# Reading a nanobody interface, mutation by mutation

The starting design is a 116-residue nanobody that sits mainly against loops of its target, the plasmid replication, integration and excision activator from Actinomycetes.

Target sequence: MAIPHNFRVTFDEAFPHGCYMVGEVEQIKDFEASTASKPVFARDKATGEFVWQVTVVDCDPDARDKTVKIKVSSPVRPVPPAPLAGLPFIPVEFDGMTVTPWLNGQRIAYSVRAREMRAPRAAGKPSTASAGSAAGKDAA

Starting nanobody: QVQLVESGGGLVQPGGRLRLSCAASGFSISLAQMQWYRQSPGTERELVAAILGSSDVTDYGDSVKGRFTISRDNAKTTVYLEMNSLKPEDTATYYCSAFYRYALYWGRGTQVTVSS

Here is the predicted structure of the unmutated complex.
Amino acid sequence: MAIPHNFRVTFDEAFPHGCYMVGEVEQIKDFEASTASKPVFARDKATGEFVWQVTVVDCDPDARDKTVKIKVSSPVRPVPPAPLAGLPFIPVEFDGMTVTPWLNGQRIAYSVRAREMRAPRAAGKPSTASAGSAAGKDAA
Amino acid sequence: QVQLVESGGGLVQPGGRLRLSCAASGFSISLAQMQWYRQSPGTERELVAAILGSSDVTDYGDSVKGRFTISRDNAKTTVYLEMNSLKPEDTATYYCSAFYRYALYWGRGTQVTVSS
Repeated sequence: MAIPHNFRVTFDEAFPHGCYMVGEVEQIKDFEASTASKPVFARDKATGEFVWQVTVVDCDPDARDKTVKIKVSSPVRPVPPAPLAGLPFIPVEFDGMTVTPWLNGQRIAYSVRAREMRAPRAAGKPSTASAGSAAGKDAA
Repeated sequence: QVQLVESGGGLVQPGGRLRLSCAASGFSISLAQMQWYRQSPGTERELVAAILGSSDVTDYGDSVKGRFTISRDNAKTTVYLEMNSLKPEDTATYYCSAFYRYALYWGRGTQVTVSS
């Protein structure tokens, strides 16, 4: 039996309460190839795309690891959704998620990757939910 | 039904301090992004401070960093804004706000006036 080094997960399985992006999207350097004056940026070995890092905070108050760094492979810097009313913590979702377990001392930790960052489907999807129920008291 | 009720506003001298409270009901603030906004007449509403309900991650508007502190008590379903070293330019109506289940909710506001 060949067990892969990474496992596909859906966003809803990984973040059943959702998550918020905090800070800025960062471009990951190739540590081995970079010097202080000449940065070299990491690329995904499978696609050749640049690797970006998005820091999120899990909305689950009981999450063991509340802050998660998600690596996104993309030819361009991922663009976060526009913030509603200038909110500093932006709700985001991810497609094409995989987790890779690794041994951190005697504990299992997970490296998280995604193919795409996007707006939450509930926020941007035309649906049967009315604008009044989704927008709540915003227009008051 | 989501409700947000602010209290603790008032008149205070420059250099003074105030503590605003926001009593939340109808939802769990632990699952929300909670924030304070303020607005003076003739200006746009601006973010003062924000805190995630699931963690102690915070952010502050540049004009209040170091003087104001946002905090929360999930058991009391209450969000606080400690305001220190108050200046006349802090005079505004302060609004509690919640982002919860992709909807933005507002309280009715509490007036803060900083004047000699």

Numbering is sequential along each chain, with no antibody scheme applied. The binder's Q33, A50, L52 and F99 gather around target Y20 and the L87–F89 loop. Binder S54 reaches target D58–K66, while CDR3 extends toward the target's C-terminal tail.

All structures and effects here are computed rather than measured, and each effect comes from comparing how predicted interfaces score. Every candidate mutates the working design, the best binder so far, and is judged against it.

## 1. Two positions in CDR2

What happens when L52F and S54H bring rings into CDR2?

Prediction: The modelled interface deteriorates sharply, and no reliable pose emerges. Binder L52 lies against target Y20, V57 and F89, while S54 hydrogen-bonds to the backbone of target D58. Rings may crowd these close contacts, though either mutation could be responsible. The starting design stays.

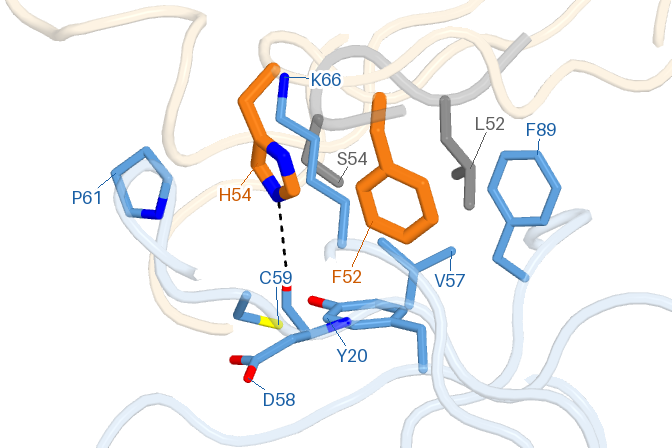
L52F and S54H near target Y20, D58 and F89, with old side chains gray, new ones orange and target residues blue. The close-ups each come from a single predicted structure, whose polar contacts are dashed; some don't hold up in repeat predictions, and the text doesn't count them.

## 2. All three loops

How does the binder fare with Q33W, A50E, Y102W and A103N?

Prediction: Predicted affinity decreases greatly, with no dependable placement on the target. Q33W removes an amide where the binder hydrogen-bonds to target F89's backbone, and A50E puts a charge beside nonpolar target P88 and F89. Both are plausible costs, but the CDR3 mutations may contribute too.

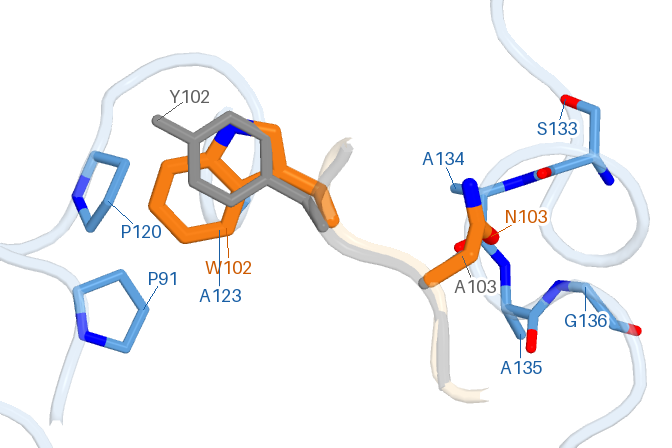
Y102W and A103N, laid onto the earlier pose, near target P91, P120 and A123.

## 3. CDR2 with CDR3

What follows from L52F, S54N, F99Y and L104I?

Prediction: This candidate is far inferior by the score, and its pose is unresolved. L52F recurs from candidate 1, hinting that the space beside target Y20 and F89 is limited. However, F99Y also adds a hydroxyl to a ring resting among target Y20, L84, L87 and P91.

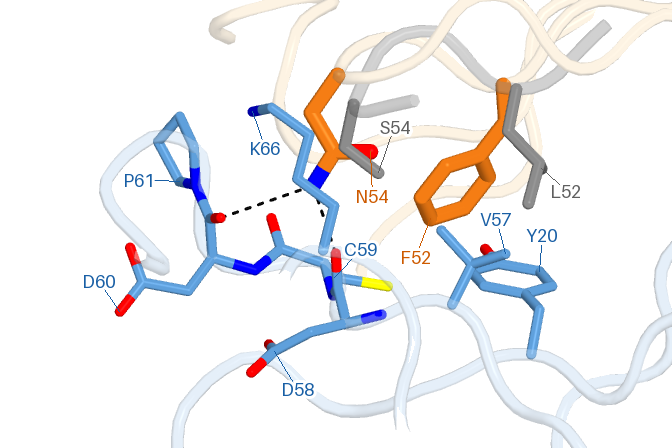
S54N and L52F near target Y20, D58 and P61.

## 4. Around the edges

What do S30D, S55D, Y102S and L104F do together?

Prediction: They are expected to hurt badly, leaving no trustworthy pose. Binder S30 touches target P61 and S55 grazes target V57 and K66, so the new aspartates might face repulsion from nearby target D58 and D60. Y102S also removes a ring from target P120, A122 and A123. The starting design remains the working design.

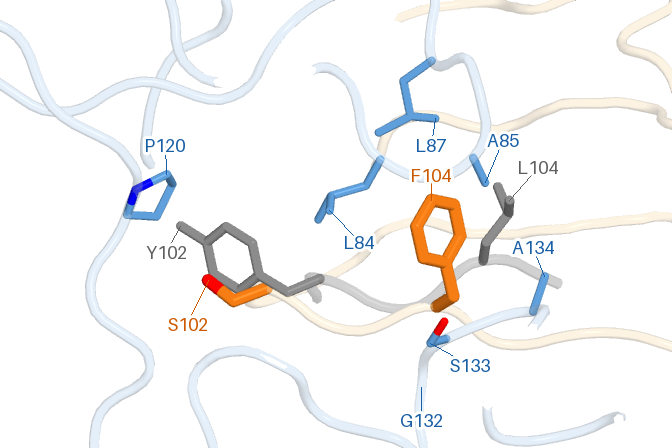
L104F and Y102S near target L84, L87 and P120.

## 5. Compact side chains

How does the interface respond to Q35I, L52V, S54T and L104S?

Prediction: Predicted affinity increases, and all four mutations enter the working design. The binder repositions, with residue 35 moving from target L87 to P88. V52 keeps target Y20 and F89, and T54 rests against target P61 and K66.

Binder S104 gives up leucine's contact with target L84 and its backbone bond to target D138, and binder Y37 loses a hydrogen bond. Compact, branched side chains may seat the binder better despite these losses, though no single mutation can be credited.

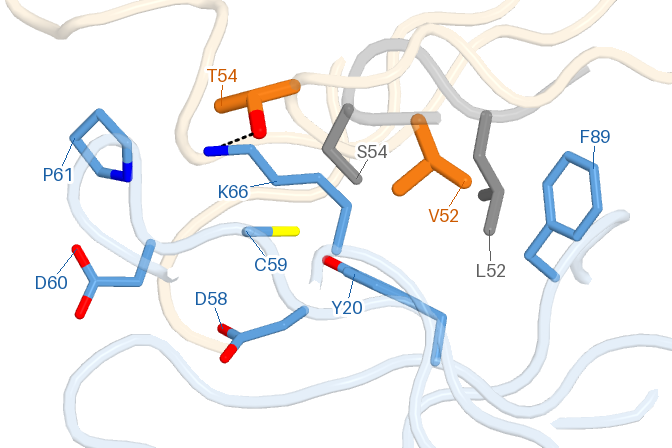
S54T and L52V near target Y20, P61, K66 and F89.

## 6. Two serines

Does anything change with S30G and S104A?

Prediction: The modelled interface deteriorates, so both serines stay. Binder residue 30 only brushes target C59 in either form. A104 loses a faint touch on target D138, and binder Y105 leaves target S130. These small differences do not clearly explain the result.

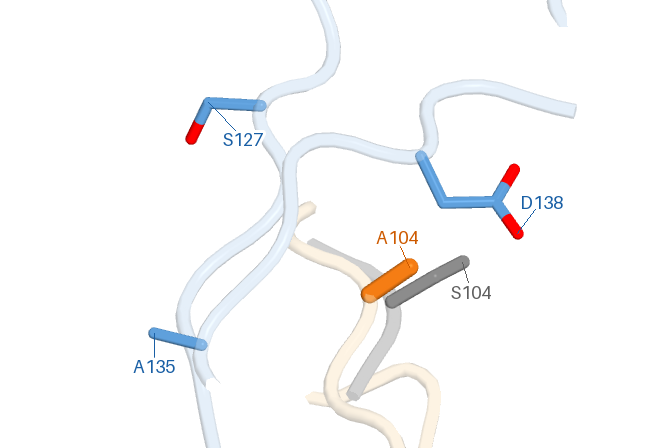
S104A near target S127, A135 and D138.

## 7. One ring in, one ring out

What is the effect of pairing S55Y with F99V?

Prediction: The pair is expected to enhance affinity and joins the working design. Where binder S55 touched only target K66, Y55 spreads across R64, D65 and K66 and hydrogen-bonds to the backbone of target A63. V99 gives up the ring's packing on target Y20 and P91, keeps L87, and bonds to Y20 through its backbone.

The pose adjusts: binder L31 gains a backbone bond to target Y20 and T54 bonds to target D60's backbone, while binder Y102 loses its bond to target E93. The tyrosine may supply useful surface while the valine permits a closer approach.

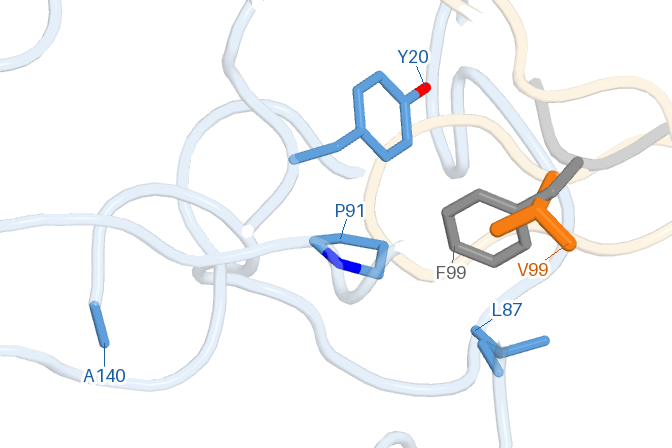
F99V near target Y20, L87 and P91.

## 8. Along CDR3

Where do Y100W, Y102E, A103I and Y105F leave the design?

Prediction: Predicted affinity is essentially unchanged, and the working design stays. Binder positions 100 and 103 make only glancing contact before and after. E102 keeps target L84 and A122 but loses A119, P120 and A123, while F105, lacking a hydroxyl, loses the hydrogen bond and packing at target S127. These tail contacts may matter little, unless the effects offset one another.

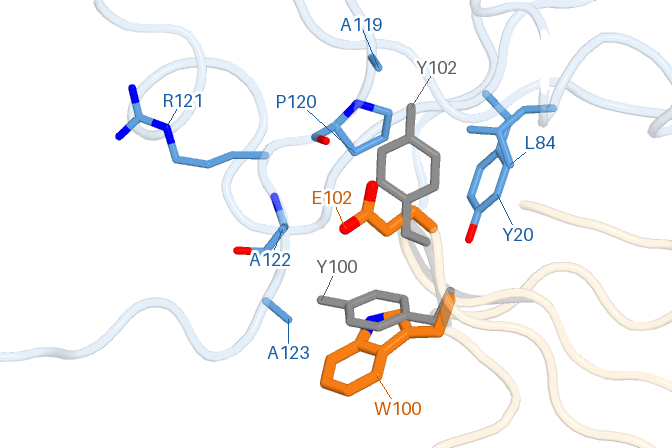
Y102E and Y100W near target Y20, L84, P120 and A122.

## 9. Size and polarity

What comes of S30D, A50I, Y55V and Y102N?

Prediction: Predicted affinity decreases steeply, and the complex cannot be modelled with confidence. Valine has neither the reach nor the hydroxyl that binder Y55 offers target A63–K66. Isoleucine may also overfill the space binder A50 occupies against target P88 and F89. The mutations' separate contributions are unknown.

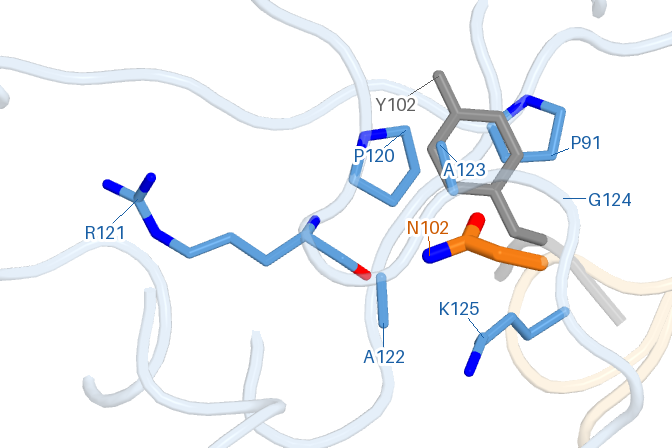
Y102N, laid onto the earlier pose, near target P120, A122 and A123.

## 10. CDR1 and its neighbours

How do L31A, Q33I, G53L and A103S play out?

Prediction: The modelled interface deteriorates severely. Binder A31 keeps target H17 but loses C59 and the backbone bond to Y20. I33 retains target Y20, yet has no amide to offer F89's backbone and loses that residue entirely. L53 and S103 find no lasting partner. The shifted pose also pulls binder L47 and A50 off target P88, suggesting that these central contacts depend on one another.

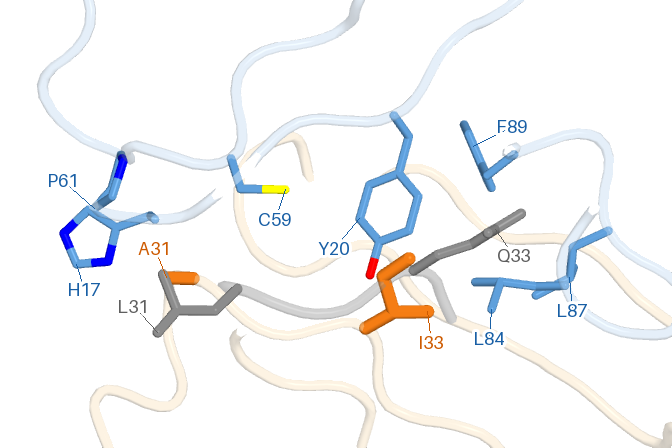
Q33I and L31A near target H17, Y20, C59 and F89.

## 11. Moving a charge

What results from Y55D, V57I, D59N and Y102L?

Prediction: These mutations are expected to reduce affinity greatly. Binder D55 touches only target K66, and an opposite charge apparently cannot replace tyrosine's broad coverage. Binder I57 loses target K66, N59 keeps target F89, and L102 keeps only target P120. As the pose moves, the bonds from binder L31 to target Y20 and binder T54 to target D60 disappear.

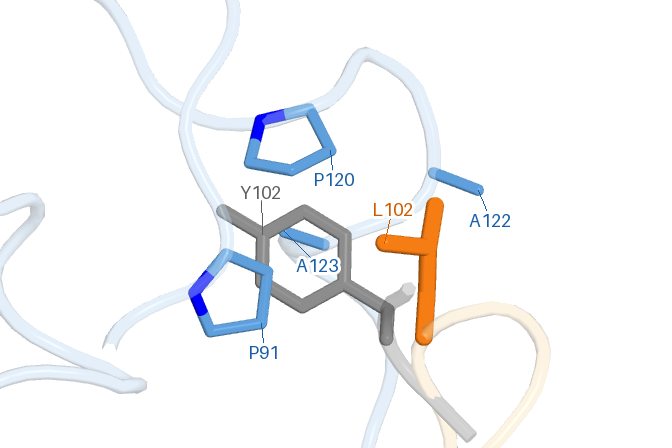
Y102L near target P120, A122 and A123, with the old binder laid onto the new pose.

## 12. Moving a ring

What if T54F and Y55S shift the aromatic ring along by one residue?

Prediction: The result is much inferior by the score. Binder T54 hydrogen-bonds to the backbone of target D58, C59 and D60, whereas F54 only rests on P61. S55 shrinks back to target K66, and binder L31 loses its bond to target Y20. Binder Y102 regains target E93 without rescuing the candidate. Exposed backbone probably suits a small hydroxyl side chain better than a ring.

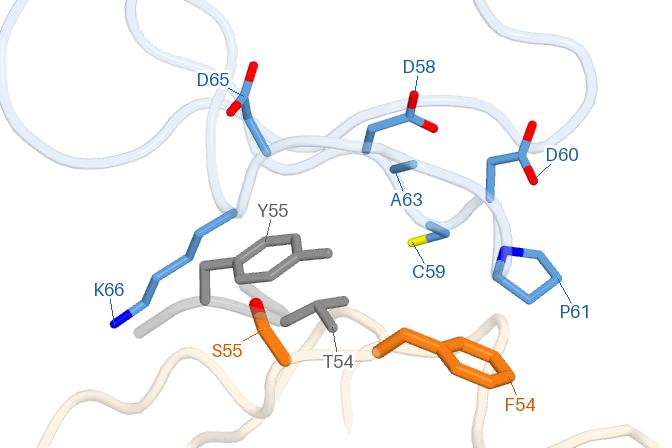
T54F and Y55S near target D58, C59, D60, P61 and K66.

## 13. Two acidic residues

How does the design take A32D and Y105E?

Prediction: Predicted affinity decreases. Binder A32 hardly meets the target, while D32 hydrogen-bonds to target Y20 and touches C59. But the pose shifts: binder L31 loses target H17 and its Y20 bond, Q33 slips off Y20, and E105 leaves target S127. Since candidate 8 tolerates losing S127, the disturbance in CDR1 seems the likelier cost. A new hydrogen bond can displace existing contacts.

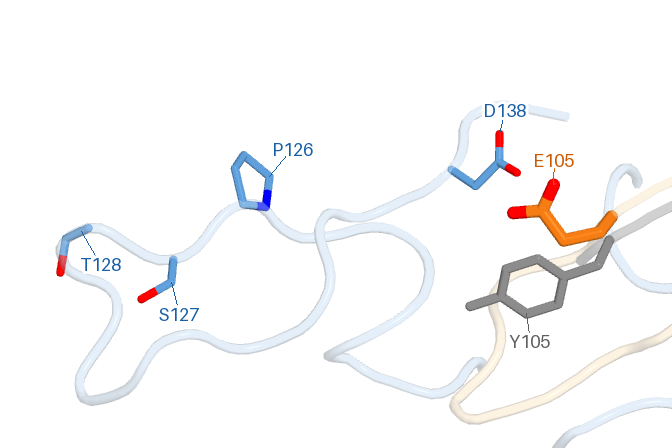
Y105E near target P126, S127 and T128.

## 14. Beside target F89

What do V52W and D59M bring?

Prediction: They are expected to hurt substantially, and no credible pose is found. Binder V52 and D59 both lie against target F89, with V52 also meeting target Y20 and V57. Every candidate so far with a ring at 52 fares poorly, which suggests crowding, although each carries other mutations.

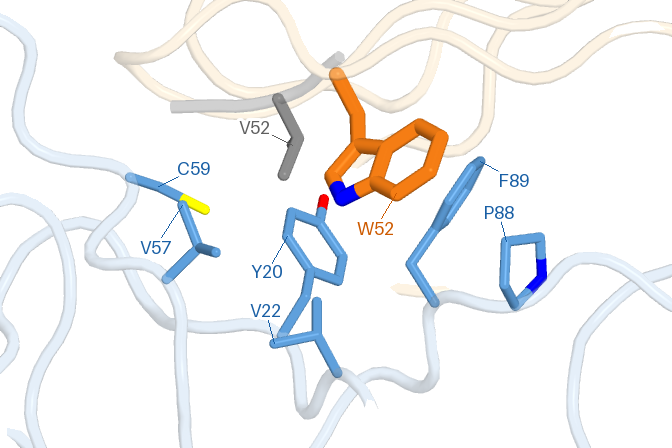
V52W near target Y20, V57 and F89.

## 15. A second look at CDR2 and CDR3

What happens when T54F and Y55S come with Y102F and A103R?

Prediction: Again the modelled interface deteriorates markedly. Binder F54 and S55 forfeit the hydrogen bonds along target D58–A63, as in candidate 12. F102 touches target P91, P120 and A123, and R103 merely skims target K125. The CDR2 pair already suffices for a large predicted loss, and these additions do not repair it.

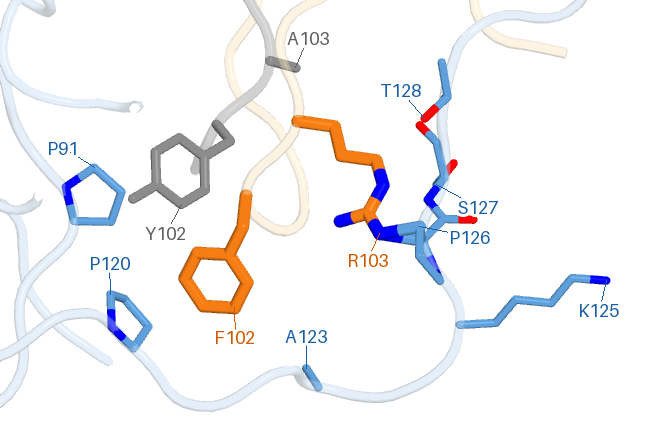
Y102F and A103R near target P91, P120, A123 and K125.

## 16. Glycines and charges

What is the outcome of G53S, D59S, R101G and Y102F?

Prediction: Predicted affinity decreases heavily, with no convincing pose. Binder R101 forms a salt bridge with target E93 and a hydrogen bond to target P16's backbone, and glycine can replace neither. G53S also adds a side chain beside target V57–C59, so the arginine's loss may be only part of the cause.

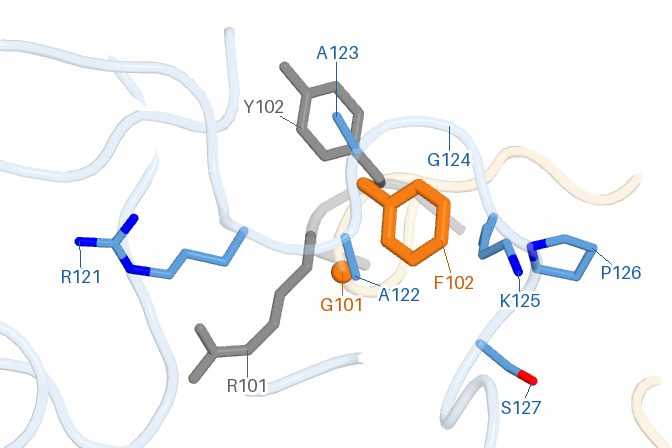
Y102F and R101G, laid onto the earlier pose, near target A122, A123 and G124.

## 17. Across the binding face

How do L31M, G53S, A103L and Y105N compare with the working design?

Prediction: The candidate is far inferior by the score, and its placement is uncertain. Methionine may fit target H17 and C59 less well than binder L31. All three candidates replacing binder G53 suffer large predicted losses, so the turn may need glycine's size or flexibility, though that mutation is never isolated.

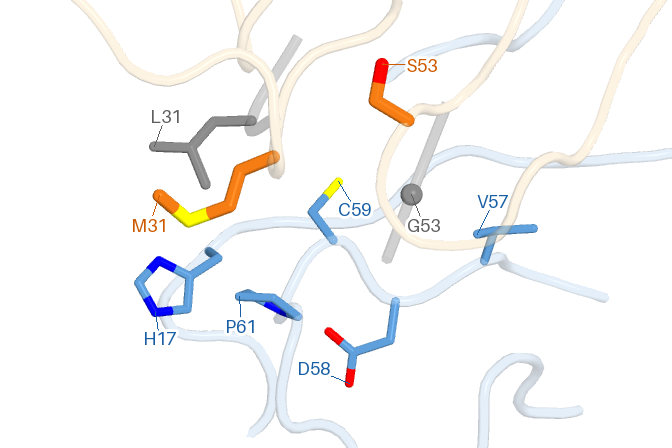
L31M and G53S near target H17, V57, D58 and C59.

## 18. Long side chains

What do A32G, Y55K, Y102W and A103I do?

Prediction: They are expected to reduce affinity and are not kept. Binder K55 still spans target R64–K66 but loses the A63 hydrogen bond. W102 covers target P120–A123, while G32 and I103 offer little contact. The pose shifts, breaking the bonds from binder L31 to target Y20 and binder T54 to target D60. Length alone seems unable to replace tyrosine at 55.

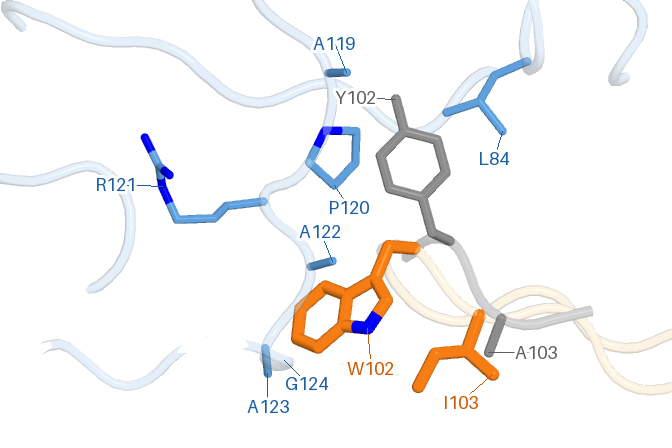
Y102W and A103I near target P120, R121, A122 and A123.

## The resulting design

Candidate 7 is the best overall, carrying Q35I, L52V, S54T, S55Y, F99V and L104S. Its modelled interface is confident and far superior to the start by the score.

Final nanobody: QVQLVESGGGLVQPGGRLRLSCAASGFSISLAQMIWYRQSPGTERELVAAIVGTYDVTDYGDSVKGRFTISRDNAKTTVYLEMNSLKPEDTATYYCSAVYRYASYWGRGTQVTVSS

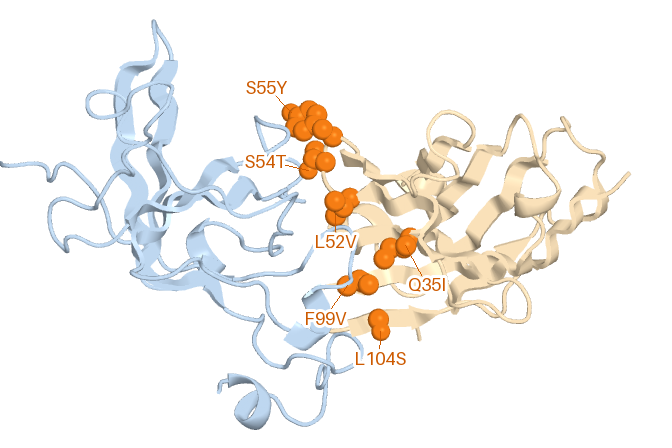
The whole final complex, with the target pale blue, the binder pale orange and side chains that differ from the start as orange spheres.

## What this target wants

The predictions favor compact side chains around target Y20 and L87–F89: binder I35, A50, V52 and V99, alongside L31 and the hydrogen-bonding Q33. Along target D58–K66, they favor glycine at binder 53, a small hydroxyl side chain at 54 and tyrosine at 55. Binder R101 supplies a positive partner for target E93, while positions 100, 102, 103 and 105 tolerate at least one set of replacements.

The predictions argue against rings at binder 52 or 54, replacing G53 or Y55, and any mutation that shifts L31 away from its bond to target Y20. Because mutations always come in groups, these preferences are inferences about modelled binding.